# Tuning a nanobody against the bacterial protein GH141_04730

The target is GH141_04730, a bacterial protein of the UPF0102 family. The site addressed by our nanobody (VHH) is one face of a helix, the proline-rich loop that follows it, and a tryptophan from a neighbouring loop.

Target sequence: MNRKSLGRRGEEIAQRFLKKQGYRILARNFHTRWGELDIVAQDGAEVVFVEVKTRTSSDFVRPEEAVNFKKQDHLRKAAEIWLAKNYSLEPPPCRFDVVAVIIKKDNEPEIEHLRDAFQ

Starting nanobody: EVQLVESGGGLVQPGGSLRLSCAASDYVSSFLRMGWYRQAPGKGREFVAAIIIDGDLLYADSVKGRFTISRDNSKNTVYLQMNSLRAEDTAVYYCAATPLFSIYTPYWGQGTQVTVSS

Nothing here is measured in a lab: the structures are predicted, and each outcome is a computed judgement of the interface. Residues are numbered sequentially along each chain, with no antibody scheme. Each mutant is compared with the template, the best design so far, beginning with the starting nanobody.

## 1. L32Q

What happens when the nanobody's CDR1 leucine becomes glutamine?

Result: L32Q ranks far lower. In the template, L32 rests against target E80, I81 and A84, whereas the mutant cannot be placed reliably. Glutamine is similar in size, so the likely problem is a polar amide on a largely nonpolar patch.

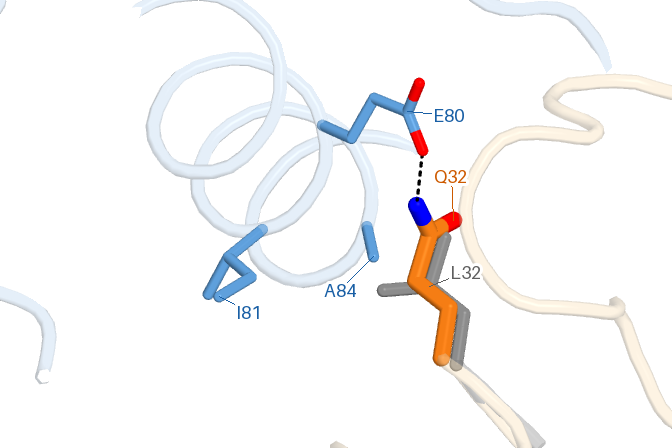
L32Q beside target E80, I81 and A84, with the old side chain gray, the new one orange and target residues blue. Dashes in these pictures mark polar contacts in a single prediction; the text counts only contacts that most of the models share.

## 2. I52V

Does trimming a CDR2 isoleucine to valine matter?

Result: I52V ranks about level, and the template stays. Isoleucine touches target A84 and K85, while valine, one carbon smaller, keeps only K85. Reaching A84 from here appears dispensable.

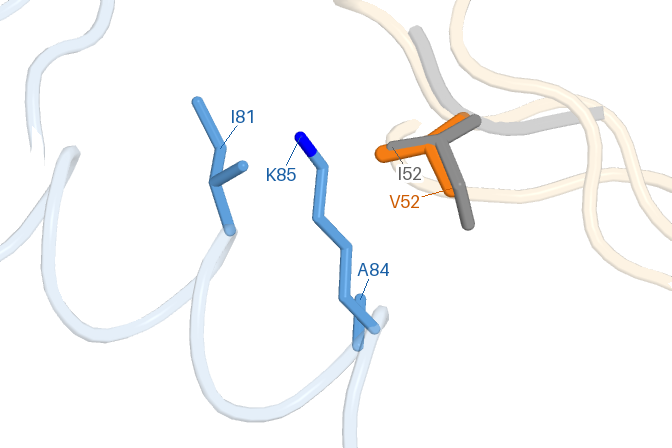
I52V with target I81, A84 and K85.

## 3. L32R+I53Y

How does arginine in CDR1 fare alongside tyrosine in CDR2?

Result: L32R+I53Y is expected to hurt badly. The template's L32 sits on the target helix, and its I53 lies against target W34 and I81. No dependable complex emerges for the mutant. Either the new charge or the bulkier ring could disrupt this hydrophobic packing.

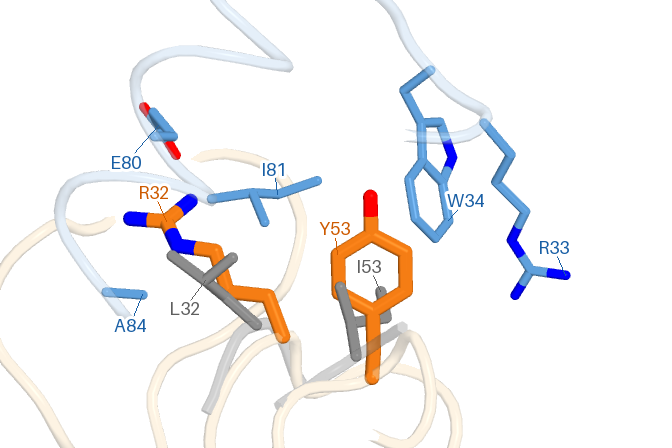
L32R+I53Y laid onto the template's pose, near target R33, W34, E80, I81 and A84.

## 4. L32F+F101L

What if CDR1 and CDR3 trade a leucine and a phenylalanine?

Result: L32F+F101L is far inferior by the score. In the template, F101 leans on target K77 and E80, and its backbone hydrogen-bonds to E80, which binder L32 also touches. The mutant's placement is uncertain. Both positions stay hydrophobic, suggesting that shape matters, though neither mutation can be singled out.

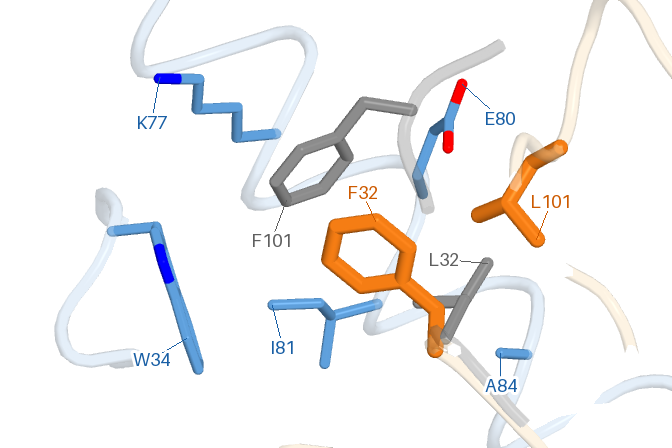
L32F+F101L overlaid on the template's pose, with target W34, K77, E80, I81 and A84.

## 5. I52E+D56Q

What comes of moving a negative charge within CDR2?

Result: Predicted affinity is much lower for I52E+D56Q, with no trustworthy docking. Originally, I52 contacts target A84 and K85, and D56 forms a salt bridge with that lysine. Glutamate puts charge in a nonpolar contact and glutamine cannot make the ion pair, so either may contribute.

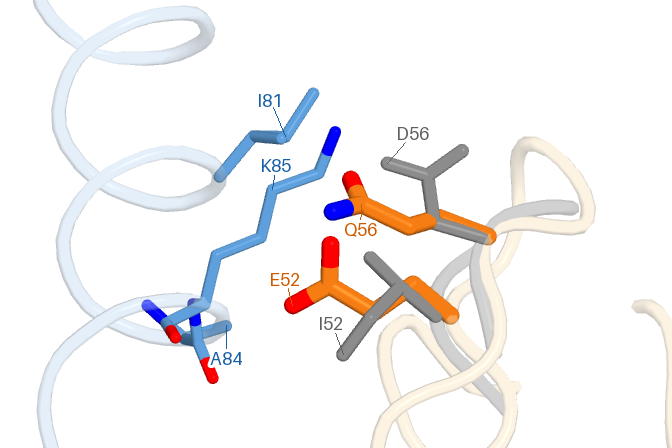
I52E+D56Q laid onto the template's pose, beside target I81, A84 and K85.

## 6. L32H+I52Q

How do polar side chains at binder positions 32 and 52 compare?

Result: L32H+I52Q ranks far below the template. The original leucine and isoleucine both meet target A84, and the mutant has no well-defined position. Burying polar groups around an alanine is plausibly costly, since its methyl offers no hydrogen bonds to replace those with water.

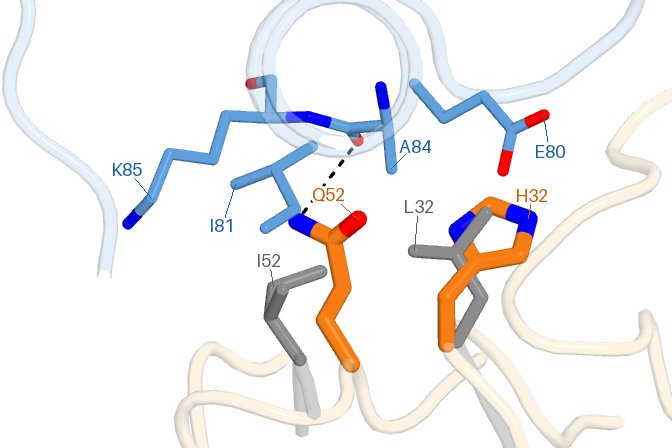
L32H+I52Q with target E80, I81, A84 and K85.

## 7. L32W

What does tryptophan do in place of the CDR1 leucine?

Result: L32W is expected to hurt greatly. Leucine's fit against target E80, I81 and A84 gives way to an unreliable complex. Hydrophobicity alone seems insufficient, and the rigid indole is probably too large for this spot.

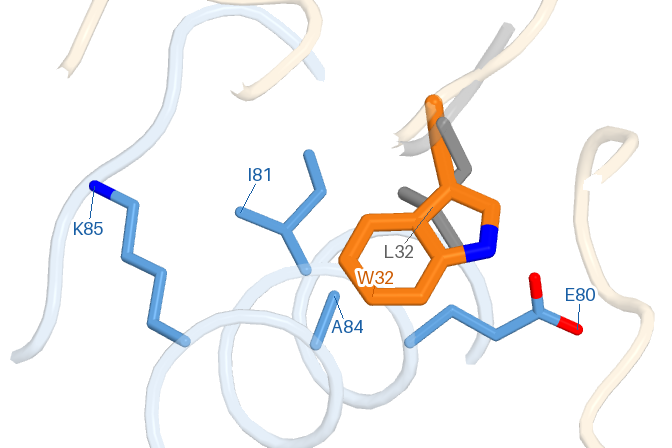
L32W superimposed on the template's pose, near target E80, I81, A84 and K85.

## 8. D54N

What follows when a CDR2 aspartate becomes its amide, asparagine?

Result: Predicted affinity falls sharply with D54N. The template's D54 makes a salt bridge with target K85, and the mutant finds no convincing arrangement. Asparagine keeps nearly the same shape, which points to the negative charge as the important feature.

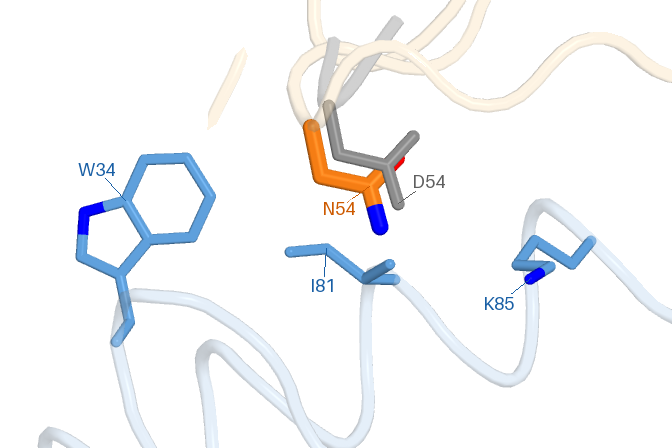
D54N with target W34, I81 and K85.

## 9. L100I

Does the branching of a CDR3 side chain make a difference?

Result: L100I is comparable by the score and is not kept. Leucine only grazes target E80, and isoleucine brushes W34 and E80. With such light contact, moving a methyl group presumably changes little.

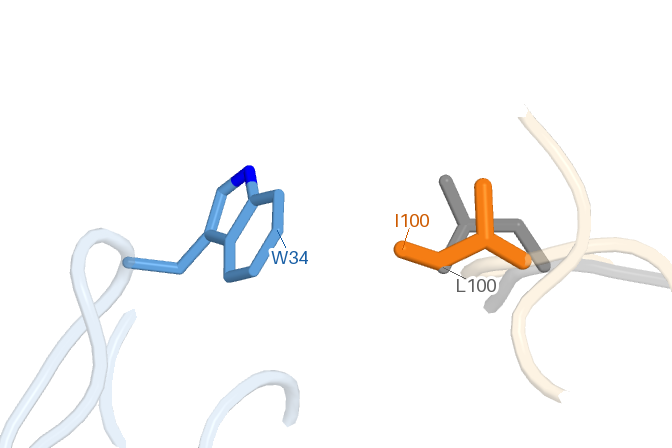
L100I near target W34.

## 10. L32M+D56Y

How does methionine in CDR1 combine with tyrosine in CDR2?

Result: L32M+D56Y ranks much lower, and its binding mode is unresolved. Flexible methionine might imitate leucine on the target helix, while tyrosine cannot reproduce the salt bridge from D56 to target K85. The lost charge is a reasonable suspect, but this pair does not clear methionine.

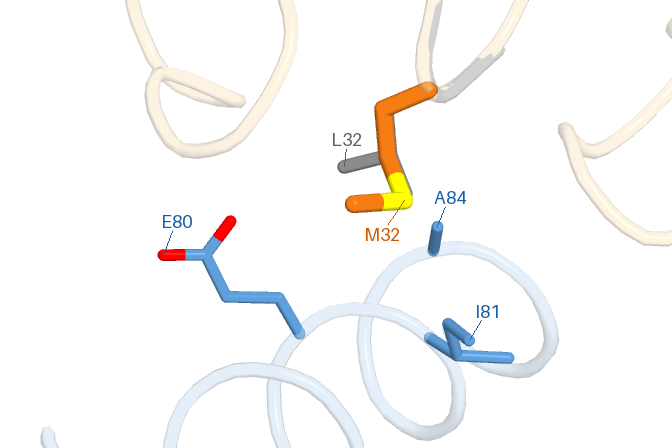
The L32M mutation beside target E80, I81 and A84.

## 11. Y104I

What if a CDR3 tyrosine becomes isoleucine?

Result: Y104I leaves predicted affinity about unchanged, so the template stands. The tyrosine ring lies against target P91, whereas isoleucine makes no consistent target contact. That ring–proline contact apparently contributes little in this template.

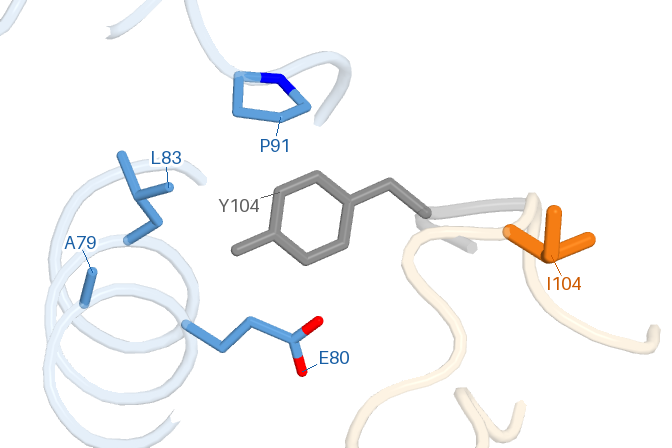
Y104I with target A79, E80, L83 and P91.

## 12. L32Y+D56N

Where does tyrosine in CDR1 plus asparagine in CDR2 rank?

Result: L32Y+D56N is greatly inferior by the score, and its contacts cannot be read with confidence. A large ring replaces leucine at the target helix, and a neutral amide replaces a charged partner of target K85. These echo L32W and D54N, so both may hurt.

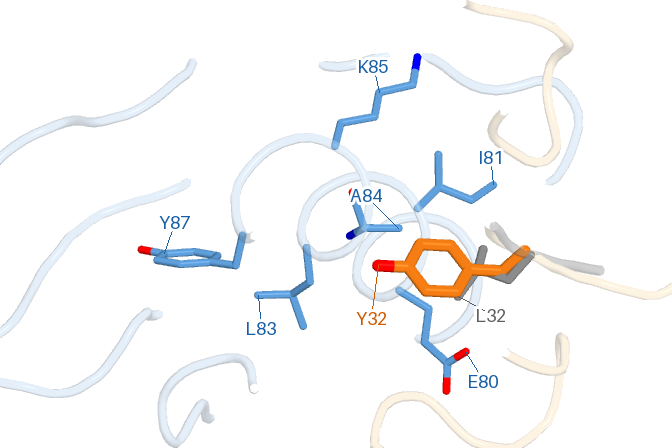
L32Y laid onto the template's pose, among target E80, I81, L83, A84, K85 and Y87.

## 13. L32H

What does histidine at binder position 32 do alone?

Result: L32H ranks far lower, with no credible complex replacing leucine's packing against target E80, I81 and A84. This mutation is therefore enough for a drop like that of mutant 6. A flat, polar ring probably matches neither the shape nor the chemistry of the patch.

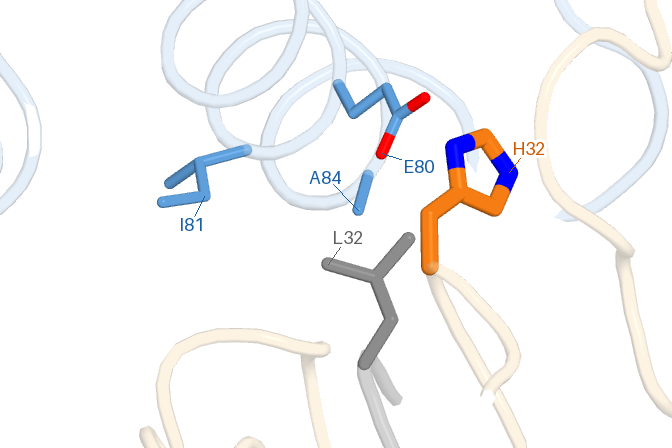
L32H beside target E80, I81 and A84.

## 14. I52L

How does leucine compare with isoleucine at CDR2 position 52?

Result: I52L is expected to help, and it becomes the template. Leucine keeps the contact with target K85 and gives up A84. The gains lie elsewhere: binder R33 now rests on target A84, F101 reaches target R76, and the I103 backbone hydrogen-bonds to target E80.

Valine also touches only K85 without any benefit, so local contacts do not explain the improvement. Leucine's shape may let the nanobody settle slightly differently.

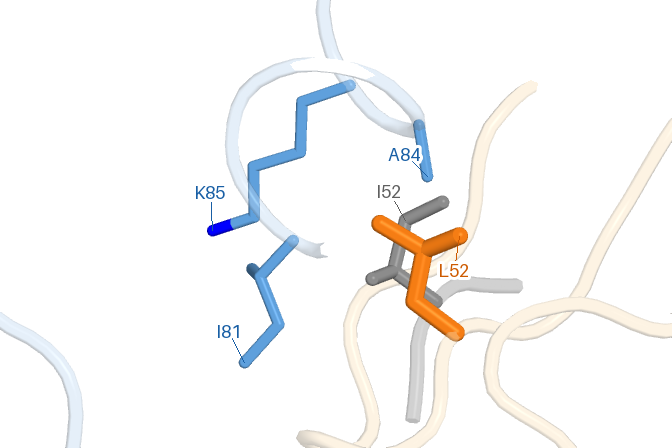
I52L with target I81, A84 and K85.

## 15. L52K+D54S

What do lysine and serine do together in CDR2?

Result: Predicted affinity is far lower for L52K+D54S, and the I52L template stays. Its L52 touches target K85 and its D54 pairs with that lysine's charge, while the mutant lacks a reliable placement. Adding a positive charge and removing a negative one could repel K85, though the two effects are not separated.

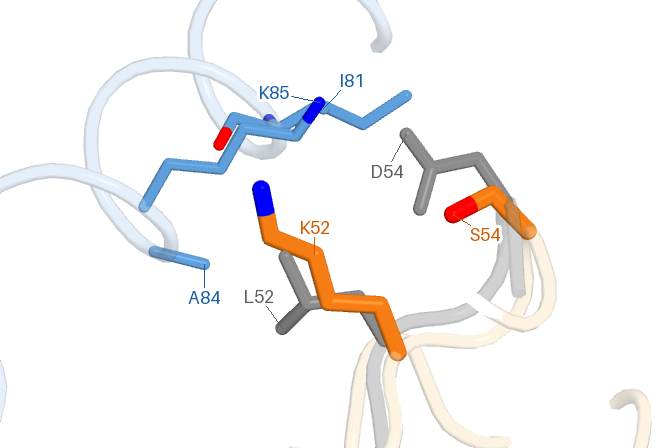
L52K+D54S overlaid on the template's pose, near target I81, A84 and K85.

## 16. L52V+F101G

What happens with valine in CDR2 and glycine in CDR3?

Result: L52V+F101G ranks higher, and both mutations are kept. Valine, like leucine, contacts target K85. Glycine loses phenylalanine's packing against target R76 and K77 but retains the backbone hydrogen bond to E80, and binder L100 now sits against target W34.

This design differs from mutant 2 only by F101G. Since that mutant merely matches the start, glycine appears responsible for the gain. Removing the ring may give CDR3 the room or flexibility to lie closer.

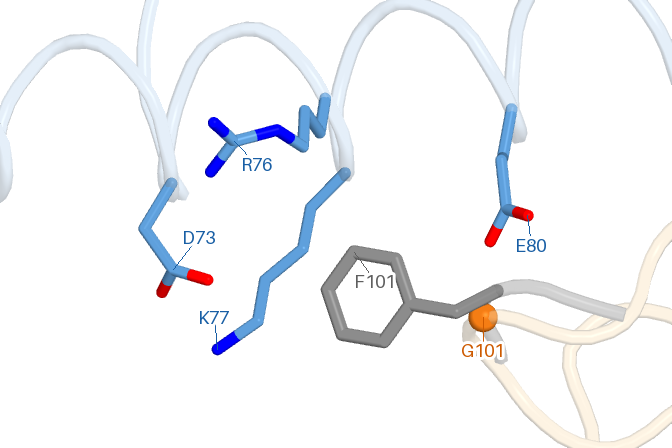
F101G with target D73, R76, K77 and E80.

## The final design

The best design is mutant 16, which is I52V+F101G relative to the starting nanobody. It ranks far above the start, and its interface is predicted with confidence.

Final sequence: EVQLVESGGGLVQPGGSLRLSCAASDYVSSFLRMGWYRQAPGKGREFVAAIVIDGDLLYADSVKGRFTISRDNSKNTVYLQMNSLRAEDTAVYYCAATPLGSIYTPYWGQGTQVTVSS

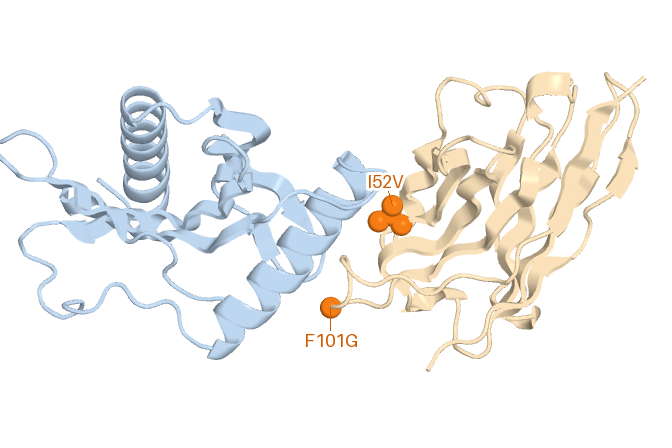
The final complex, with the target pale blue, the binder pale orange and the changes I52V and F101G as orange spheres.

## What this target wants from a binder

The predictions favor leucine at binder position 32, against target E80, I81 and A84. Avoid polar or bulky replacements: glutamine, histidine and tryptophan each rank far lower alone.

Around target K85, they favor an aliphatic residue at binder position 52 and negative charges at 54 and 56. The case is firmest for D54, since D56 changes only in pairs. Every pair with a polar or charged residue at 52 ranks much lower.

In CDR3, they favor glycine at 101, with the backbones of G101, S102 and I103 hydrogen-bonding to target E80. Binder L100 covers target W34 and K77, and I103 nestles against target L83, A84 and P91. Y104, replaceable in the starting design, now lies along target E90 to P92 and may matter more.

Binder I53 adds hydrophobic contact with target W34 and I81, while binder R33 and Y37 hydrogen-bond to the target backbone. None of these three is varied alone, so only the modelled contacts argue for keeping them.